Q: The target is a bacterial HEPN domain-containing protein: MNNFSKTVEEIILKDSHYKQAAYYFVLAALEYAQKKVEKYHHITGQELLEGIKEYALNEFGPTVYDVFKYWGINSSEDFGNIVFNMVDCGLMGKTEEDSLEDFKGGYDFKKVFVDEYKMKIEG

The starting antibody Fv, with heavy (HC) and light (LC) chains each numbered sequentially, is: VH: QVQLQQSGPRLVRPSQTLSLTCAISGDSISSGNYYWSWIRQSPSRGLEWLGRTGTLGNTYNYYAVSVKSRITVNPDTSRNQFTLQLNSVTPEDTALYYCARSPVYFEPFGTLDYWGQGTLVTVSS VL: QSALTQPASVSGSPGQSITISCTGTSSNDISEYPVSWYQQHPDKAPKVLLYDVSNRPSGVSSRFSGSKSGNTASLTISGLQAEDQADYHCSSYRFSKKFVFGGGTKLTVL

Predicted starting complex, target first:
């Protein structure tokens, strides 16, 4: 029986870059992304990154950039690190195609979450 | 110490707008560190989160789907308070209404850590 | 139907320990989401007892403890006191739904 909160606390003892709330967020964003692309088994890192962008803007609006920064997330590679931290301890599954490389070179956080936010406002 | 003090009418007629105010002391609504929410409680539905406002640089509001078409939550940073407006009320909106605070991104994340005293609002003719 | 399932009532005697359960539903699974617990005395607002399953805010007695196994979270109150007689609510935070709540549990101290 897996206690998610306790397992994440153990992850954080080994890698203190990311707050516990970041791990909860990534799991919620994965569920959102899976529904969005109609895949309920596995999605790619690129599909997850796009889902994270949309989901975060919906949930935090203009505060996304500051929320992510507080959580230790400064680039798309940080989402890769979070994902693989969860994979390594059994909280999340992966396929042979999954790689940290899938999370490199993603969108620019300041551009997307600060500069372009006005065009994605929802009430 | 943080305190949330509610005010507003306790009786509202059907089809009218329910309006409540929550005044904040011991904290600043404009800091951007917290979301400020309205929650209601009734015997038939229990506790129900309705919506929130946040004010980091810009105001950002988020509303529960069940009331999204009728609700507005507005911050008033100059008076350090926020309001609930719920339009077109029916007797089903009769409930005990609370305002509450939650952290945006820090502990105790995922909780409503301070609550107002509650206002019983009755909707009837 | 409440988003999370709690027993309607539980009872215990002073000095005993009791446990209140909170189980996710098919549309509101809690196995991988934070769970919080609130105490509500009659005519009072809810007060946070626990957040993120087991963490106590400053000022909350160590008699209150929490755990989660799979899709069920538990609040345990040890050394039951008359003042513990209240309603207890669980909640889970979901980024898409925000706060979802259980139906509440009335604790009677006999």
């Amino acid at each position: 029986m897996n206690n998610f909160s306790k397992t994440v606390e153990e992850i954080i003892l080994k890698d203190s870059h990311y707050k516990q709330a970041a791990y909860y967020f990534v799991l919620a964003a994965l569920e959102y992304a899976q529904k969005k692309v109609e895949k309920y088994h596995h999605i790619t890192g690129q599909e997850l990154l796009e889902g994270i962008k949309e989901y975060a803007l919906n949930e935090f609006g203009p505060t996304v950039y500051d929320v992510f920064k507080y959580w230790g997330i400064n680039s798309s590679e940080d989402f890769g690190n979070i994902v693989f931290n969860m994979v390594d301890c059994g909280l999340m599954g992966k396929t042979e195609e999954d790689s940290l490389e899938d999370f490199k070179g993603g969108y620019d956080f300041k551009k997307v979450f600060v500069d372009e936010y006005k065009m994605k406002i929802e009430g | 110490q943080v305190q949330l003090q509610q005010s507003g009418p306790r009786l509202v007629r059907p089809s009218q707008t329910l309006s409540l105010t929550c005044a904040i002391s011991g904290d600043s609504i404009s800091s951007g560190n917290y979301y400020w929410s309205w929650i209601r409680q009734s015997p038939s539905r229990g506790l129900e989160w309705l919506g929130r406002t946040g004010t980091l640089g810009n105001t950002y509001n988020y509303y529960a789907v069940s009331v999204k078409s009728r609700i507005t939550v507005n911050p008033d940073t100059s008076r350090n308070q926020f309001t609930l407006q719920l339009n077109s009320v029916t007797p089903e909106d009769t409930a005990l209404y609370y305002c509450a605070r939650s952290p945006v991104y820090f502990e105790p994340f995922g909780t409503l850590d301070y609550w107002g005293q509650g206002t019983l609002v009755t909707v009837s003719s | 139907q409440s988003a999370l399932t709690q027993p309607a009532s539980v009872s215990g005697s002073p000095g005993q320990s009791i446990t209140i359960s909170c189980t996710g539903t098919s549309s509101n699974d809690i196995s991988e989401y934070p769970v919080s617990w609130y105490q509500q005395h009659p005519d009072k607002a809810p007060k946070v007892l626990l957040y993120d399953v087991s963490n106590r805010p400053s000022g909350v007695s160590s008699r209150f403890s929490g755990s989660k196994s799979g899709n069920t979270a538990s609040l345990t109150i040890s050394g039951l006191q008359a003042e513990d007689q209240a309603d207890y609510h669980c909640s889970s935070y979901r980024f898409s739904k925000k706060f979802v709540f259980g139906g509440g549990t009335k604790l009677t101290v006999l």

A: All structures and binding outcomes here are computer predictions, not measurements.

Q: Is LC Val53→Tyr predicted to bind worse than the starting baseline?

A: No, they're comparable. In CDR-L2, valine grazes target Ser5 and the larger tyrosine rests against it, without evident benefit. Valine stays.

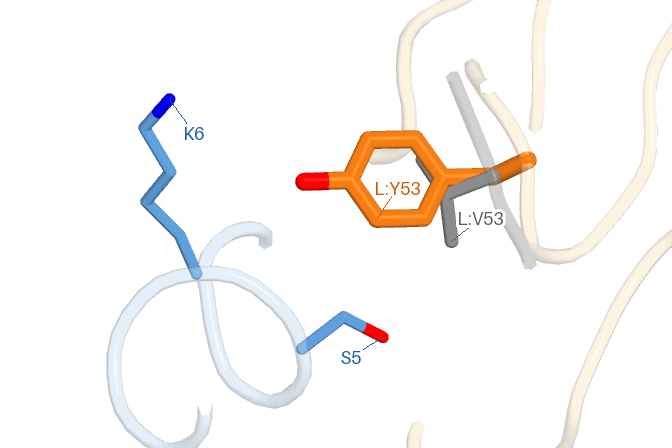
LC Val53→Tyr beside target Ser5 and Lys6, with the old side chain gray, the new orange and target residues blue. These views use one predicted model apiece and draw its polar contacts as dashes; some don't hold up in repeat predictions, and the text doesn't count them.

Q: How does predicted binding shift, if at all, with HC Tyr60→Asn/HC Tyr105→Trp/LC Lys98→His?

A: Sharply downward, so the baseline stands. HC Tyr60 lies against target Asn58 and Phe60 through Pro62, HC Tyr105 meets target Val67 and Tyr70, and LC Lys98 forms a salt bridge with target Glu59. The candidate cannot be placed reliably, and no single substitution can be blamed.

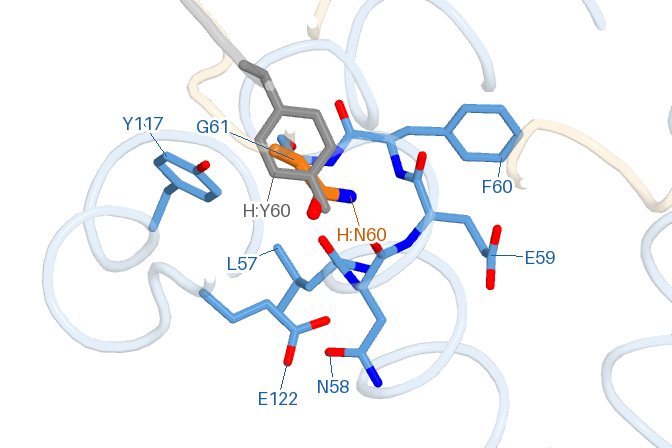
HC Tyr60→Asn, overlaid on the baseline pose, near target Asn58, Glu59 and Phe60.

Q: Is modelled binding enhanced by LC Ser54→Ile?

A: No, essentially unaltered, so serine remains. It has no consistent target contact, and isoleucine only brushes target Glu9, suggesting that this CDR-L2 position is peripheral.

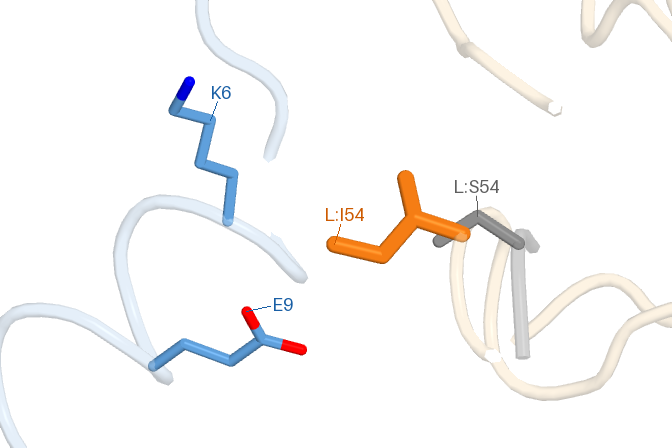
LC Ser54→Ile with target Lys6 and Glu9.

Q: Would LC Phe95→Val help or hurt the predicted interaction?

A: Hurt, badly, and it is dropped. This CDR-L3 phenylalanine nestles among target Tyr24, Phe25, Ala28, Tyr55, Glu59 and Phe60. Valine may fit that largely aromatic patch poorly or alter the loop's shape, but its structure is too uncertain to tell.

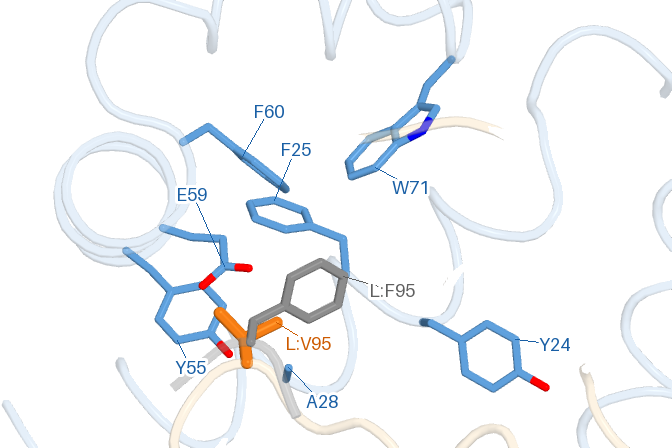
LC Phe95→Val amid target Tyr24, Phe25, Tyr55 and Phe60.

Q: Would HC Leu56→Lys bind any differently from the baseline?

A: Yes, more strongly in the prediction, making it the new baseline. Lysine keeps this CDR-H2 position's contact with target Thr63 and adds a salt bridge to target Asp66, which plausibly explains the gain. HC Phe109 also picks up target Trp71.

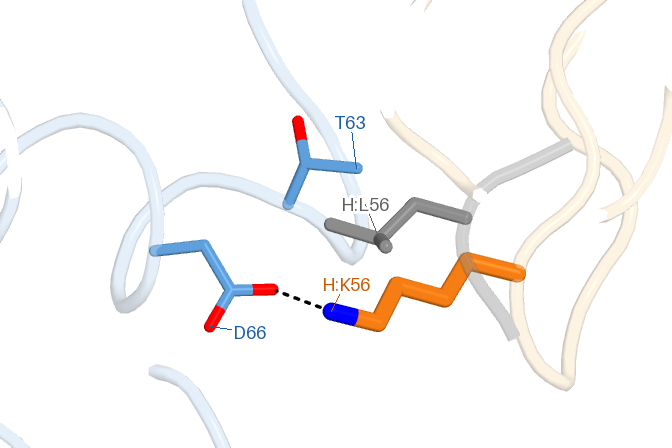
HC Leu56→Lys with target Thr63 and Asp66.

Q: Does HC Gly32→Ser/LC Pro34→Met/LC Phe95→Ala/LC Ser96→Ile improve computed binding?

A: No, it falls steeply, and the baseline holds. HC Gly32 only skims target Thr63, but LC Pro34, Phe95 and Ser96 together cover the helical surface around target Tyr24 and Tyr55. Disturbing that cover may be costly, though the candidate has no dependable structure to confirm it.

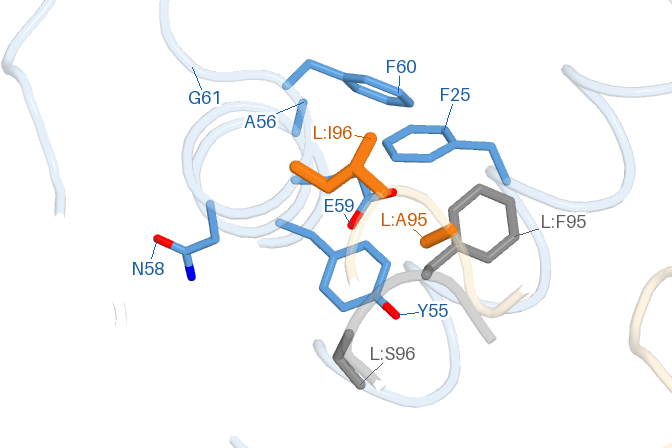
LC Phe95→Ala/LC Ser96→Ile, overlaid on the baseline pose, near target Phe25, Tyr55 and Glu59.

Q: Is HC Gly32→Leu/HC Glu107→Leu/LC Asp52→Arg expected to bind worse than the baseline?

A: Yes, far worse, so it is set aside. HC Glu107 hydrogen-bonds to target Tyr70, and LC Asp52 to target Gln20 and Tyr24. A leucine side chain cannot hydrogen-bond, arginine reverses the charge, and replacing HC Gly32 adds bulk near target Thr63. Any of these might matter, as the new contacts are uncertain.

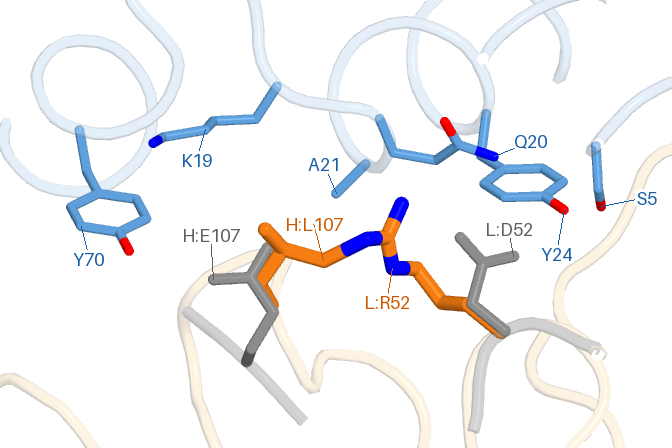
LC Asp52→Arg/HC Glu107→Leu, overlaid on the baseline pose, near target Gln20, Tyr24 and Tyr70.

Q: Does predicted binding shift with HC Asn58→Ser/HC Tyr60→Phe/HC Phe106→Gly/LC Glu32→Phe?

A: It shifts upward, and all four enter the baseline. HC Phe60 gives up tyrosine's hydrogen bond to the target Asn58 backbone but lies along target Asn58 through Pro62. HC Ser58 remains a glancing contact, and HC Gly106 loses most of the packing against target Tyr70. LC Phe32 meets target Phe4 and Leu27 as glutamate did, and probably suits those hydrophobic partners better, though its contribution is not isolated.

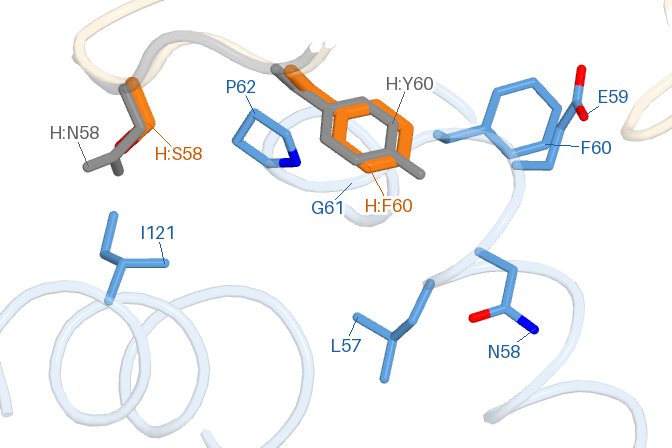
HC Tyr60→Phe/HC Asn58→Ser with target Leu57 through Pro62 and Ile121.

Q: Does HC Arg52→Phe enhance modelled binding?

A: No, it is essentially unaltered, and arginine stays. Its salt bridge and backbone hydrogen bond to target Glu59 vanish, and phenylalanine finds no stable partner. New hydrogen bonds from HC Tyr62 to target Glu59 and HC Tyr35 to target Thr63 may compensate.

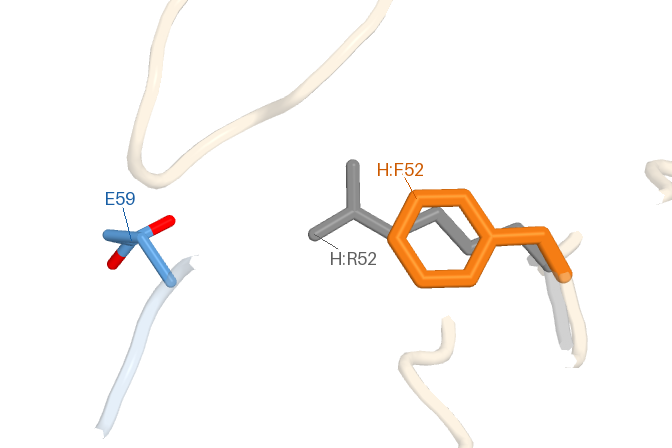
HC Arg52→Phe with target Glu59.

Q: Would HC Lys56→Tyr/HC Val104→Leu/LC Phe95→Pro help or hurt?

A: It is predicted to help, and becomes the baseline. HC Tyr56 trades the salt bridge to target Asp66 for packing against target Pro62 and Thr63. HC Leu104 settles against target Phe60, which the shorter valine scarcely reached. LC Pro95 keeps target Ala28 and Tyr55 and adds Glu31, while leaving Tyr24, Phe25 and Glu59. Meanwhile HC Phe109 gains target Gln20 and Tyr24 but loses Trp71.

Proline's rigid ring may support a loop shape that valine at LC 95 does not, or the accompanying substitutions may offset a cost.

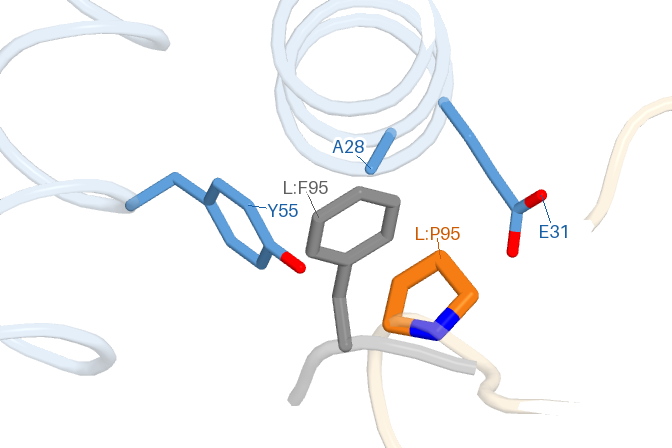
LC Phe95→Pro, with the old binder overlaid on the new pose, near target Ala28, Glu31 and Tyr55.

Q: Would HC Tyr35→Arg change how the Fv is expected to bind?

A: Not appreciably, so tyrosine is retained. In CDR-H1, arginine preserves the hydrogen bond to the target Glu59 backbone, adds a salt bridge to that residue and leans on target Phe60. However, HC Tyr105 loses its hold on target Trp71, perhaps cancelling the gains.

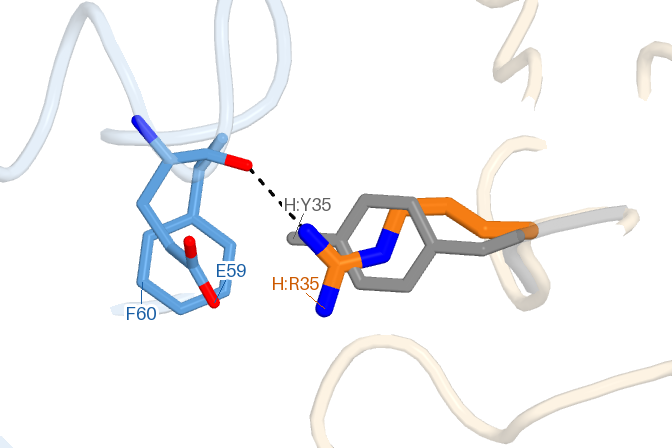
HC Tyr35→Arg with target Glu59 and Phe60.

Q: Does HC Tyr105→Gln make predicted binding better?

A: No, worse, so the baseline stands. Both CDR-H3 residues touch target Val67, Tyr70 and Trp71 and hydrogen-bond to Trp71 through their backbone, so the contacts alone don't explain it. An aromatic ring may simply cover this hydrophobic patch better than a flexible, polar amide.

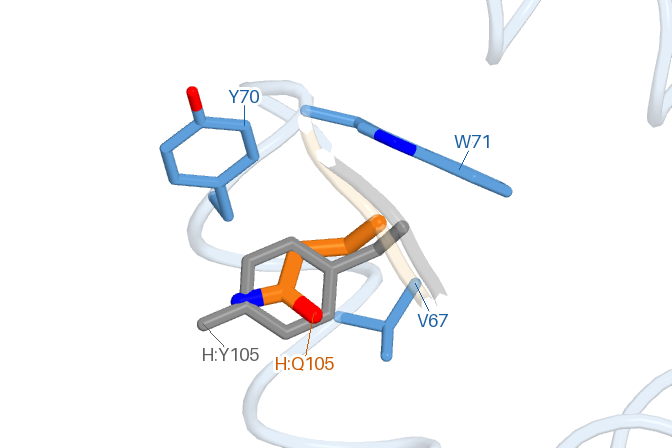
HC Tyr105→Gln with target Val67, Tyr70 and Trp71.

Q: Is HC Tyr56→Phe/HC Phe60→Lys/LC Tyr33→Asp a worse binder in the predictions?

A: Yes, much worse, and it is not kept. HC Phe56 retains target Pro62 but loses Thr63. HC Lys60 abandons target Phe60, Gly61 and Pro62, merely brushing Asn58. LC Asp33 loses tyrosine's hydrogen bond to target Glu31 and only grazes Tyr24. Lost packing and an acid replacing the partner of a glutamate are both plausible causes.

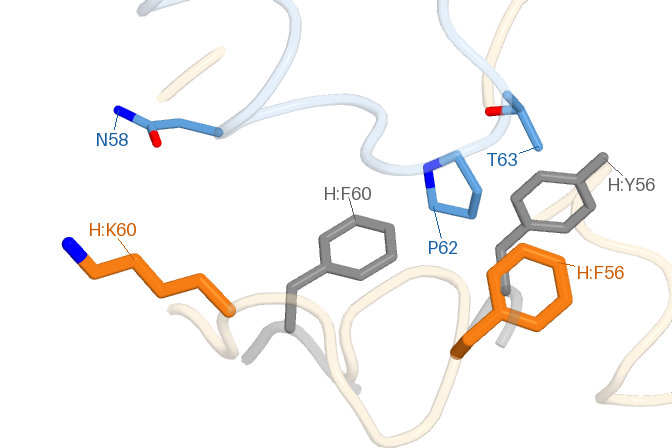
HC Phe60→Lys/HC Tyr56→Phe, with the old binder overlaid on the new pose, near target Asn58, Pro62 and Thr63.

Q: How does computed binding shift with HC Tyr35→His?

A: It hardly shifts, and tyrosine stays. Histidine also hydrogen-bonds to the target Glu59 backbone, as arginine does, suggesting that several donors can serve here.

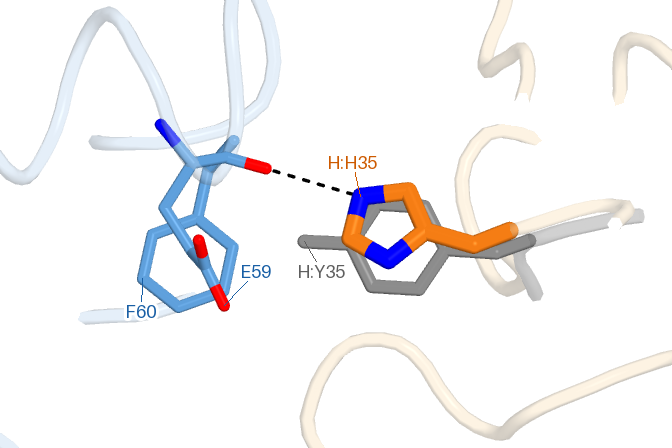
HC Tyr35→His with target Glu59 and Phe60.

Q: Is predicted binding enhanced by LC Phe32→Met?

A: No, essentially unaltered, so phenylalanine remains. Both sit against target Phe4 and Leu27, so this CDR-L1 contact apparently needs no aromatic ring.

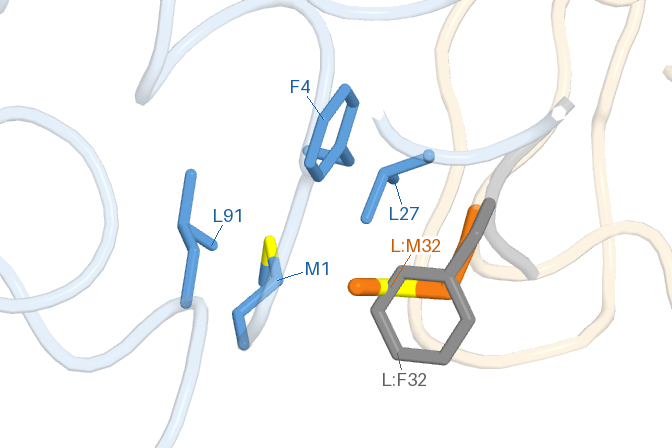
LC Phe32→Met with target Met1, Phe4, Leu27 and Leu91.

Q: Which candidate is best overall?

A: The one carrying HC Leu56→Tyr/HC Asn58→Ser/HC Tyr60→Phe/HC Val104→Leu/HC Phe106→Gly/LC Glu32→Phe/LC Phe95→Pro. It is predicted to bind far better than the start, with a confidently modelled interface. Its sequence is: VH: QVQLQQSGPRLVRPSQTLSLTCAISGDSISSGNYYWSWIRQSPSRGLEWLGRTGTYGSTFNYYAVSVKSRITVNPDTSRNQFTLQLNSVTPEDTALYYCARSPLYGEPFGTLDYWGQGTLVTVSS VL: QSALTQPASVSGSPGQSITISCTGTSSNDISFYPVSWYQQHPDKAPKVLLYDVSNRPSGVSSRFSGSKSGNTASLTISGLQAEDQADYHCSSYRPSKKFVFGGGTKLTVL

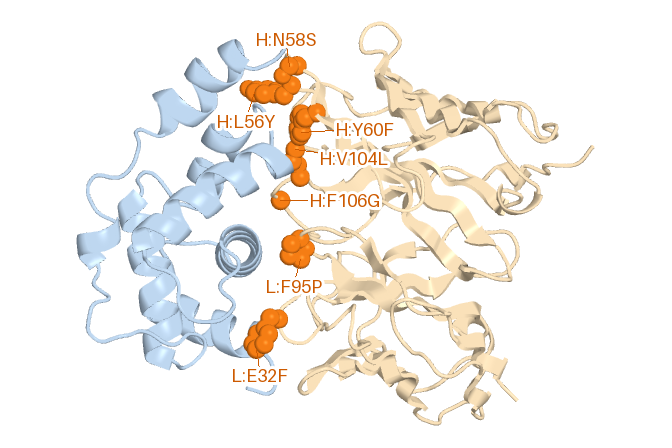
The final complex, with the target pale blue, the binder pale orange and side chains that differ from the start as orange spheres.

Q: What does this target want from a binder?

A: The predictions favor hydrophobic cover on several patches: an aromatic ring at HC 105 against target Val67, Tyr70 and Trp71, and another at HC 60 along target Phe60 through Pro62. They also lean toward leucine at HC 104 against target Phe60, and phenylalanine or methionine at LC 32 against target Phe4 and Leu27. Of these preferences, only HC 105 is isolated by a single substitution. HC 56 can use lysine to reach target Asp66 or, in combination, tyrosine to cover target Pro62 and Thr63. LC 95, facing target Ala28 and Tyr55, accepts phenylalanine or, in that same combination, proline.

Polar contacts complete the favored interface. HC Tyr35, HC Arg52, LC Tyr93 and LC Lys98 surround target Glu59, though the first two are individually replaceable. LC Tyr33 hydrogen-bonds to target Glu31, and LC Asp52 to target Ser5, Gln20 and Tyr24.

The predictions disfavor valine at LC 95 and glutamine at HC 105. Less certainly, because the substitutions come in groups, they argue against asparagine or lysine at HC 60, alanine at LC 95, aspartate at LC 33 and arginine at LC 52.